# Designing a minibinder against a bacterial methyltransferase

The target is an S-adenosyl-L-methionine methyltransferase from Pseudomonadota, possibly a single domain of the protein. The site is mostly loop, bordered by a strand and a helix.

Target sequence: MSRLDSSIRRLQAQRGCLDWACEAIAGIPGIVIELGLGNGRTYDHLRERFGAGREIYAFDRRLAAHPACVPPADRLLLGELREILPRFAGGPVALAHADLGSGDGLESAALARWLGPALAPLMARGGIALSDQALADPRLSPLALPATVPDGRYFAYRRV

Starting binder, 63 residues: MTYDEFEERYYSRRFQDYVLGIYRENPGEESPEEFLRAFLEVLYKLYKNGVISEDALDAQFRR

Modelled complex:
């Protein structure tokens, strides 16, 4: 498998998870949050899927997105996630998408262990959390992803 | 700060290297020069709206 083929497969899996989640939150009130804007591709996709139907807030340490994929200024939070997420008051959150797997796997895993407890209070009951790292909190109950999504690459949870 | 002052301070080699790195990973139909200008304009807008601080911009791009 070429590096190009591997990249296409990852992007297809990511899109599949996001599309599934958009359907899974039908009827759940709340906003969408993007934890890790990155290059902006998943934000851009979610914006298209929801149209004007849901607010989407994006969080990142720094701006690295394509200019066309940058949220409006009042929907973008830049700073350390540990500092800015606990102060966020825009909930309830119907869908949270976390993309934490950059660089150091130990740092990403530590951030993910912190994220579960920090995220759950913001989420609407019945809402969905998607993450590229495992989350742990008693209020986040694991869900099976669509069969087309590779095992162990993405994790889904229902806020209970 | 005006846009001209913002450009003078932050349109640096550090800025160009950073932004062109992003461009190379996700090239579009725009030229590299167009991409650089669009990125700077977005940063200015975010700065003016308080989304990114002068301290953060200084640490990343000044010089």
């Amino acid at each position: 498998m070429s590096r190009l083929d591997s990249s296409i497969r990852r992007l297809q899996a990511q899109r599949g998870c996001l599309d599934w989640a958009c359907e899974a939150i039908a009827g759940i009130p709340g906003i969408v949050i993007e934890l890790g804007l990155g290059n902006g591709r998943t934000y851009d996709h979610l914006r298209e899927r929801f149209g004007a139907g849901r607010e989407i807030y994006a969080f990142d340490r720094r701006l690295a997105a394509h200019p066309a994929c940058v949220p409006p200024a009042d929907r973008l939070l830049l700073g350390e996630l540990r500092e800015i997420l606990p102060r966020f008051a825009g909930g309830p959150v119907a869908l949270a998408h976390a993309d934490l797997g950059s660089g150091d796997g130990l740092e990403s895993a530590a951030l993910a262990r912190w994220l579960g407890p920090a995220l759950a209070p913001l989420m609407a009951r019945g809402g969905i959390a998607l993450s590229d790292q495992a989350l742990a909190d008693p209020r986040l109950s694991p869900l099976a992803l669509p069969a087309t999504v590779p095992d162990g690459r993405y994790f889904a949870y229902r806020r209970v | 700060m005006t846009y001209d002052e913002f450009e003078e301070r932050y349109y640096s080699r550090r800025f160009q290297d950073y932004v062109l790195g992003i461009y190379r990973e996700n090239p579009g139909e725009e030229s590299p020069e167009e991409f650089l200008r669009a990125f700077l304009e977005v940063l200015y807008k975010l700065y003016k709206n308080g989304v990114i601080s002068e301290d953060a911009l200084d640490a990343q791009f000044r010089r």

All structures and outcomes here are computed, and none has been measured.

The binder's second helix meets target Arg41 and Arg62 to Ala64. Its third helix runs from target His66 and Pro67 towards Ala73 and Leu76, and the following loop reaches target Leu78. Substitutions are always in the binder. Each mutant is built on the running best, and is discarded unless it takes over that role.

## Around the target's central loop

Binder Pro27, in a loop, and Lys45, in the third helix, make no lasting target contact. Does P27A/K45R make the association less stable? No, it is predicted to become more stable, and this mutant becomes the running best. Ala27 stays clear of the target, while Arg45 grazes target Val70 and Pro71. Such light contact hardly explains the gain, and neither substitution can be credited alone.

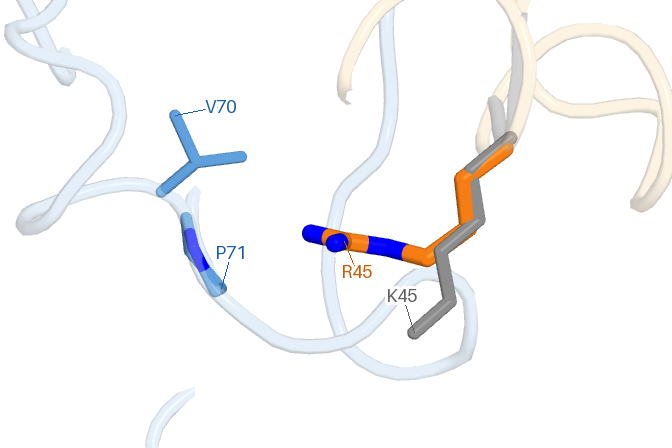
K45R beside target Val70 and Pro71, with the old side chain gray, the new one orange and target residues blue. Dashes in these pictures mark polar contacts in a single prediction; a bond that most other predictions lack is treated as absent in the text.

Binder Glu30, in a loop, hydrogen-bonds to target His66, and Phe35, in the third helix, rests against target His66 and Pro67. Is E30A/F35L favourable or unfavourable for binding? Strongly unfavourable, by prediction. The binder has no reliable placement, perhaps because a hydrogen bond and an aromatic face are withdrawn from the same histidine.

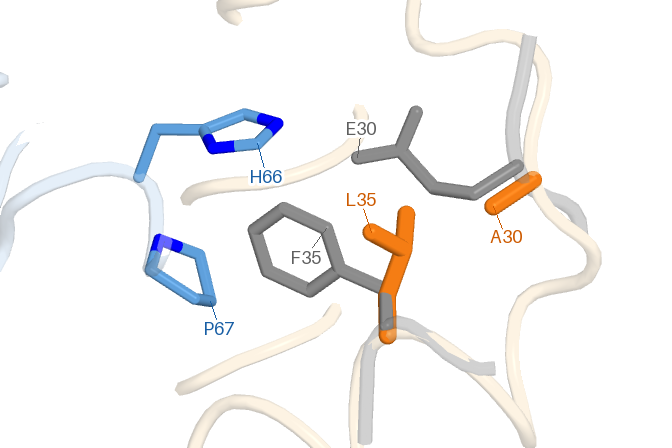
E30A/F35L laid onto the earlier design's pose, near target His66 and Pro67.

Further along that helix, Ala38 touches target Pro67, and Phe39 contacts target Leu63 and Pro67. Is A38F/F39R a poorer binder than the running best? Yes, it is expected to be far poorer. No convincing complex emerges. Arginine likely brings charge into a nonpolar contact, and a ring at 38 may crowd it.

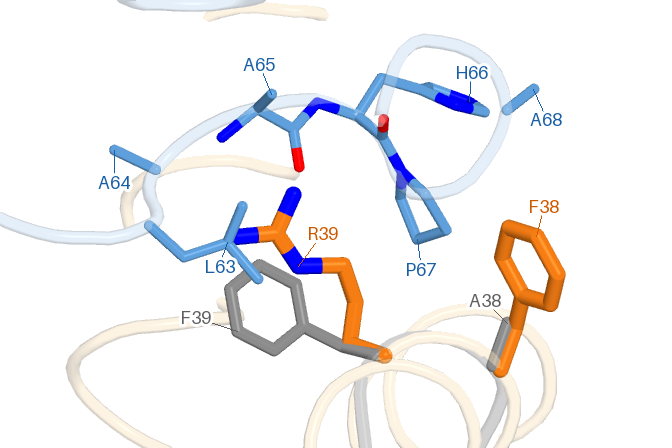
A38F/F39R laid onto the earlier design's pose, along target Leu63 to Ala68.

Binder Tyr18, in the second helix, lies against target Arg62 and hydrogen-bonds to the backbone of target Leu63, while Ala38 meets target Pro67. How does Y18L/A38L change affinity? It probably lowers it sharply in the model. The binding position becomes uncertain. Leucine cannot supply tyrosine's hydrogen bond, though the change at 38 may contribute too.

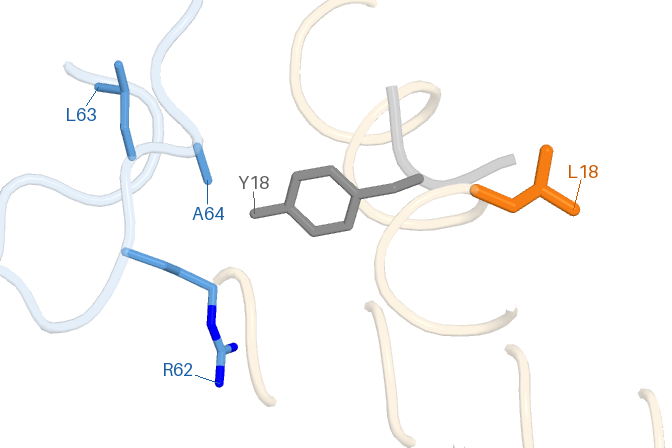
Y18L beside target Arg62, Leu63 and Ala64.

Binder Phe39 spans target Leu63 and Pro67, and Val42, a turn later, touches target Pro67 and Val70. How does F39Y/V42L compare with the running best? Its predicted affinity falls short. Tyr39 keeps the old contacts and hydrogen-bonds to the backbone of target Ala65, and Leu42 also reaches target Leu63. However, binder Ala38 loses target Pro67 and binder Leu43 loses target Leu63, suggesting that the added bulk displaces neighbours.

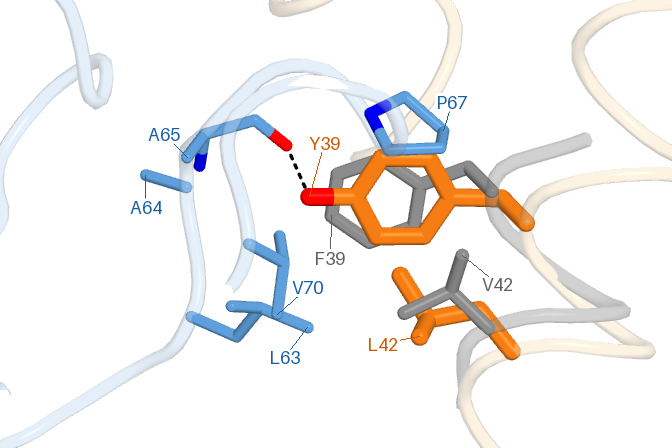
F39Y/V42L near target Leu63, Ala65, Pro67 and Val70.

Say we engineer F39M/R45L, replacing the binder's ring on target Leu63 and Pro67 and the arginine that brushes target Val70 and Pro71. Gain, loss or no real change? A large predicted loss. The model finds no dependable arrangement. Methionine is hydrophobic but flexible, and may be a poor stand-in for a flat ring; losing Arg45 could also matter.

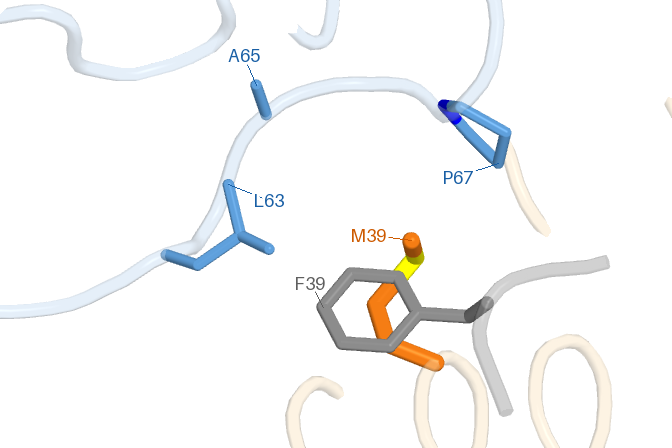
F39M near target Leu63, Ala65 and Pro67.

## The polar rim and the third helix

Binder Asn26, in the second helix, now only skims target Asn39, Arg41 and His66, while Ala38 sits on target Pro67. Does N26D/A38S destabilise the association? No, computed stability is about the same. Asp26 contacts target Asn39 and forms a salt bridge with target Arg41, and Ser38 keeps the proline contact. The charge pair may do little more than repay the cost of shedding water.

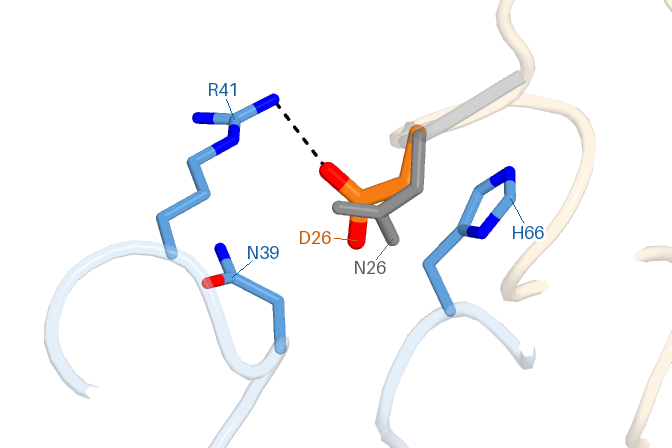
N26D near target Asn39, Arg41 and His66.

Binder Leu46, in the third helix, contacts target Ala73 and Leu76, and Phe39 covers target Leu63 and Pro67. Is F39V/L46Y favourable or unfavourable? The prediction is very unfavourable. No trustworthy pose remains. Valine plausibly leaves a gap at 39, while tyrosine may overfill the space at 46.

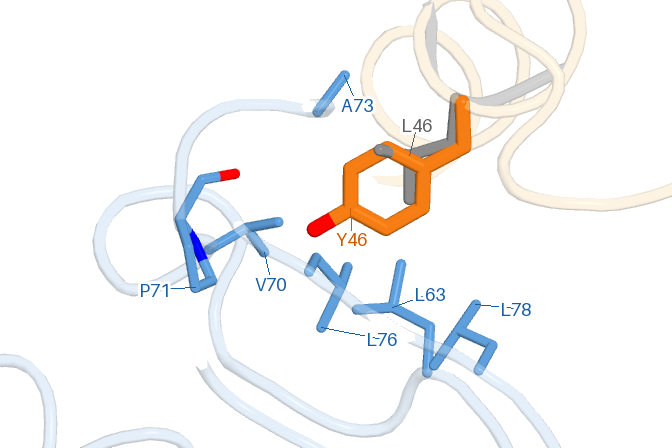
L46Y laid onto the earlier design's pose, near target Leu63, Val70, Ala73, Leu76 and Leu78.

Binder Asn49 touches target Ala73 from the end of that helix, well beyond Phe39 on target Leu63 and Pro67. Is F39L/N49I a poorer binder? Yes, much poorer in the model. Its placement is unresolved. With methionine and valine, leucine hints that hydrophobicity alone is insufficient at 39, although Ile49 may share responsibility.

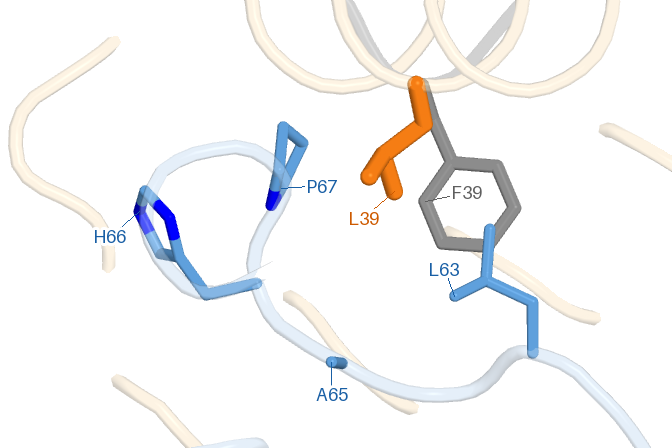
F39L laid onto the earlier design's pose, near target Leu63, Ala65, His66 and Pro67.

## The fourth helix and the contacts across the site

Binder Leu46 meets target Ala73 and Leu76, whereas Phe61, in the fourth helix, has no persistent target contact. How does L46I/F61Y change affinity? It probably raises it, according to the prediction, and this mutant becomes the running best. Ile46 keeps only target Leu76, and Tyr61 lightly touches target Arg62 and Leu63. Binder Leu43 loses target Leu63, but binder Gln60 now lies against target Arg62 and makes a backbone hydrogen bond with it. The gain may come from engaging the fourth helix, through either substitution or both.

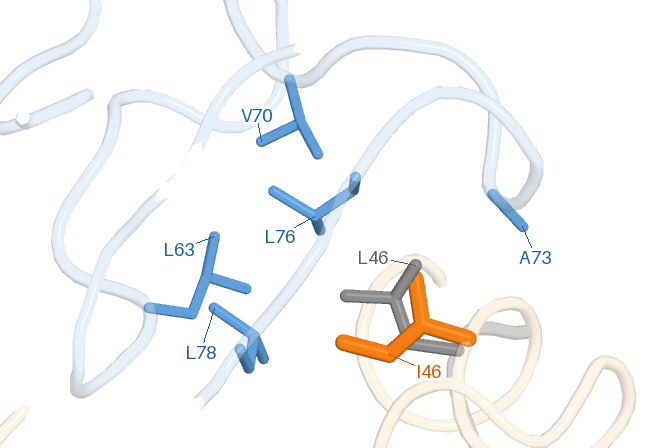
L46I near target Leu63, Val70, Ala73, Leu76 and Leu78.

Binder Phe35 rests on target His66 and Pro67, and Tyr61 grazes target Arg62 and Leu63. How does F35L/Y61K compare with the running best? Its expected affinity falls far short. As with the earlier Leu35 mutant, no credible pose is found, which points towards a need for the ring. Lys61 might also repel target Arg62.

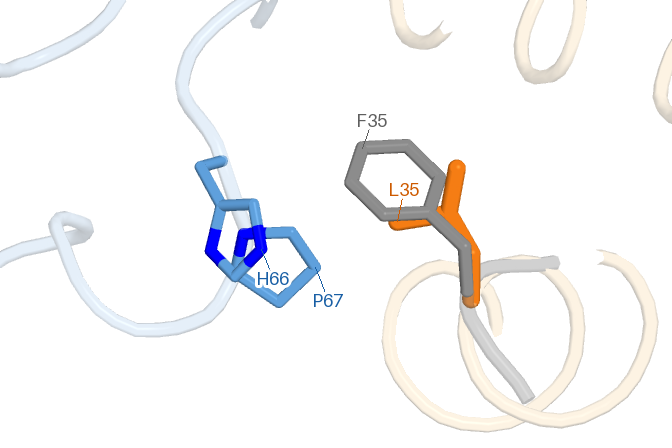
F35L beside target His66 and Pro67.

Binder Ile22, in the second helix, touches target Ala64, and Gln60 engages target Arg62. With I22V/Q60D, is there a gain, a loss or no real change? No real change is predicted. Val22 keeps its contact, Asp60 forms a salt bridge with target Arg62, and binder Tyr61 settles against that arginine. The backbone hydrogen bond disappears, so one polar interaction may simply replace another.

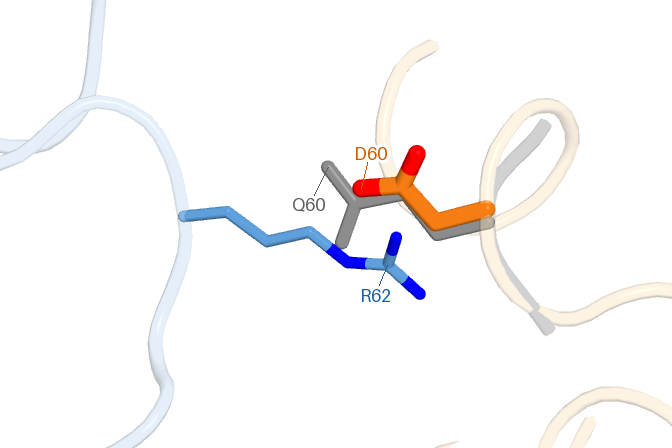
Q60D beside target Arg62.

Binder Asn26 skims target Asn39, Arg41 and His66, while Phe39 lies on target Leu63 and Pro67. Does N26Q/F39E make the association less stable? Yes, far less stable as modelled. The binder cannot be placed with confidence. Glutamine is a mild change, so a carboxylate against nonpolar side chains is the likelier cause.

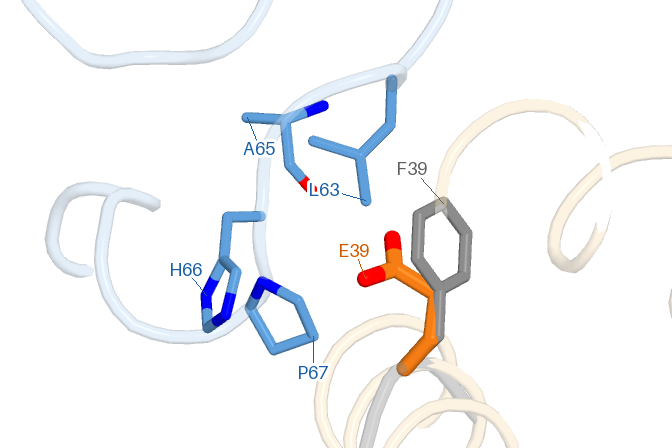
F39E laid onto the earlier design's pose, near target Leu63, Ala65, His66 and Pro67.

Binder Ile22 contacts target Ala64, and Ala38 contacts target Pro67. Is I22V/A38M favourable or unfavourable? Neither; the prediction looks neutral. Both contacts survive. Since 38 accommodates methionine as well as serine, size alone is unlikely to explain the earlier losses involving that position.

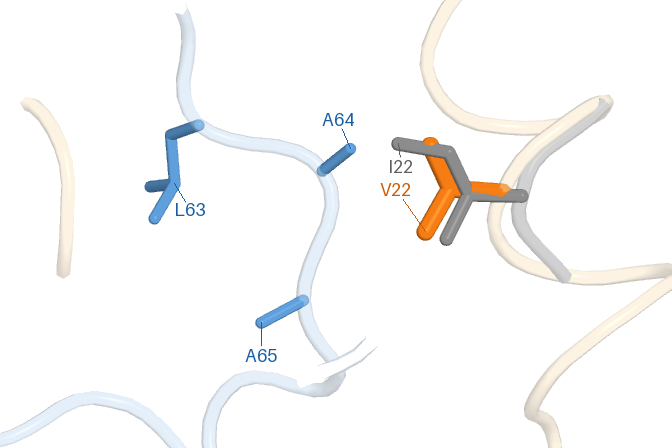
I22V beside target Leu63, Ala64 and Ala65.

Binder Glu30 hydrogen-bonds to target His66, and Phe39 bridges target Leu63 and Pro67. Is E30F/F39Y a poorer binder? Yes, it is predicted to be much poorer. Phe30 leans on the histidine without a hydrogen bond. Tyr39 keeps both contacts and bonds to the backbone of target Leu63, while binder Gln60 gains a hydrogen bond to target Arg62. These contacts do not readily explain so large a drop, though losing Glu30's bond and accommodating a hydroxyl at 39 could both be costly.

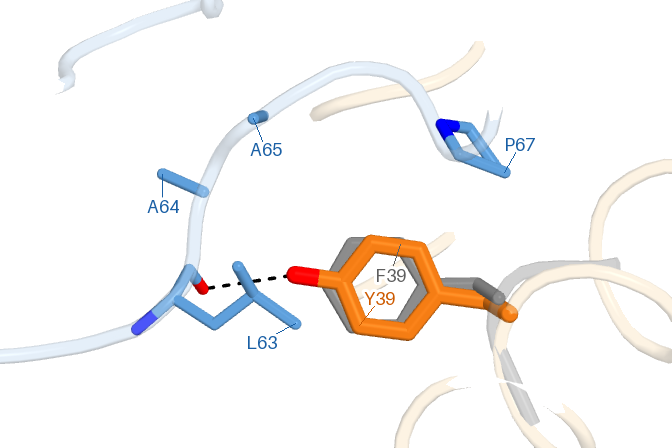
F39Y near target Leu63, Ala64, Ala65 and Pro67.

Binder Tyr18 holds target Arg62 and the Leu63 backbone, while Glu25, in the same helix, just reaches target Arg41. How does Y18D/E25I change affinity? It probably lowers the computed affinity. Asp18 forms a salt bridge with target Arg62, but the backbone bond goes, binder Gln60 loses the arginine, and Ile25 makes no lasting contact. A charge pair seems a poor exchange for the tyrosine's ring and hydroxyl.

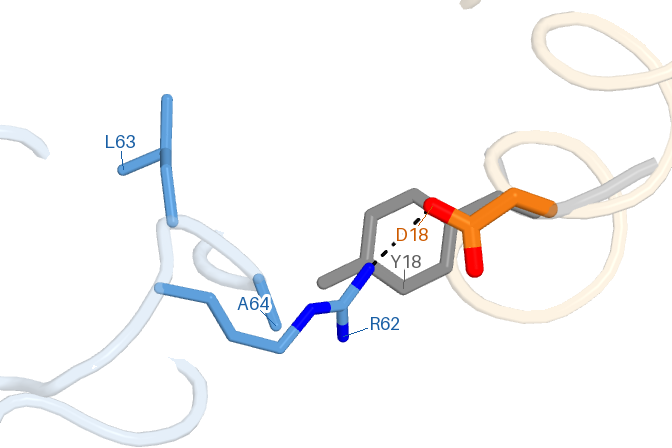
Y18D near target Arg62, Leu63 and Ala64.

Binder Glu30 bonds to target His66, and Phe35 covers target His66 and Pro67. How does E30Q/F35I compare with the running best? It falls short in predicted affinity. Gln30 preserves the hydrogen bond, but Ile35 loses steady contact. Binder Tyr23 now touches target His66 and bonds to the backbone of target Ala65 and His66, apparently without making up for the missing ring.

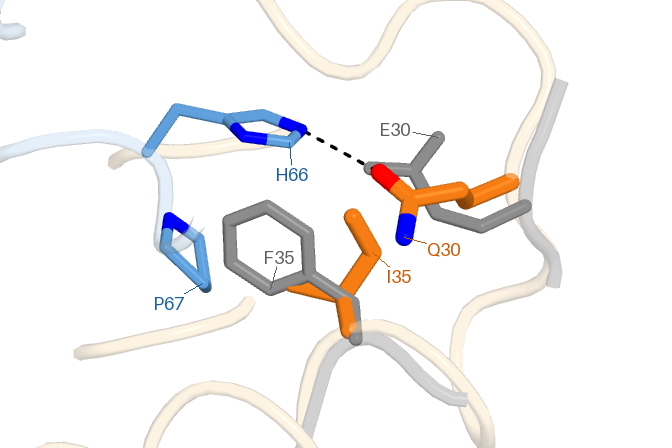
E30Q/F35I beside target His66 and Pro67.

## What this target wants

The best design carries P27A/K45R/L46I/F61Y. It is predicted to bind far better than the start, with a confidently modelled interface.

Final binder: MTYDEFEERYYSRRFQDYVLGIYRENAGEESPEEFLRAFLEVLYRIYKNGVISEDALDAQYRR

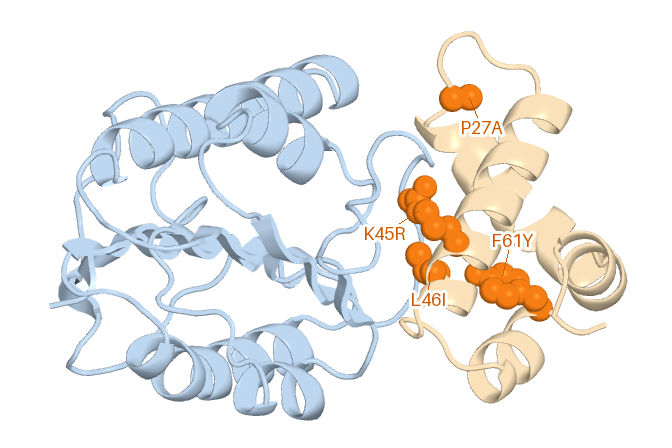
The final complex, with the target pale blue, the binder pale orange and side chains that differ from the start shown as orange spheres.

Because substitutions came in pairs, preferences at single positions are inferences. The predictions favour an aromatic core: binder Phe39 on target Leu63 and Pro67, Phe35 on target His66 and Pro67, and Tyr18 on target Arg62 with its bond to the Leu63 backbone. Every mutant replacing one of these fares worse, even with tyrosine at 39.

Around that core, they favour a hydrogen-bonding side chain at binder position 30 for target His66, and compact hydrophobic ones for target Val70, Ala73, Leu76 and Leu78, supplied by binder Val42, Ile46 and Val51. Binder Asn49 also meets target Ala73, and Gln60 engages target Arg62. Binder position 22 tolerates isoleucine or valine, and 38 tolerates alanine, serine or methionine.

The predictions argue against charged or aliphatic residues at 39, aliphatic ones at 35, and possibly extra bulk at 42 or 46. Mutants that add salt bridges to target Arg41 or Arg62 show no predicted gain.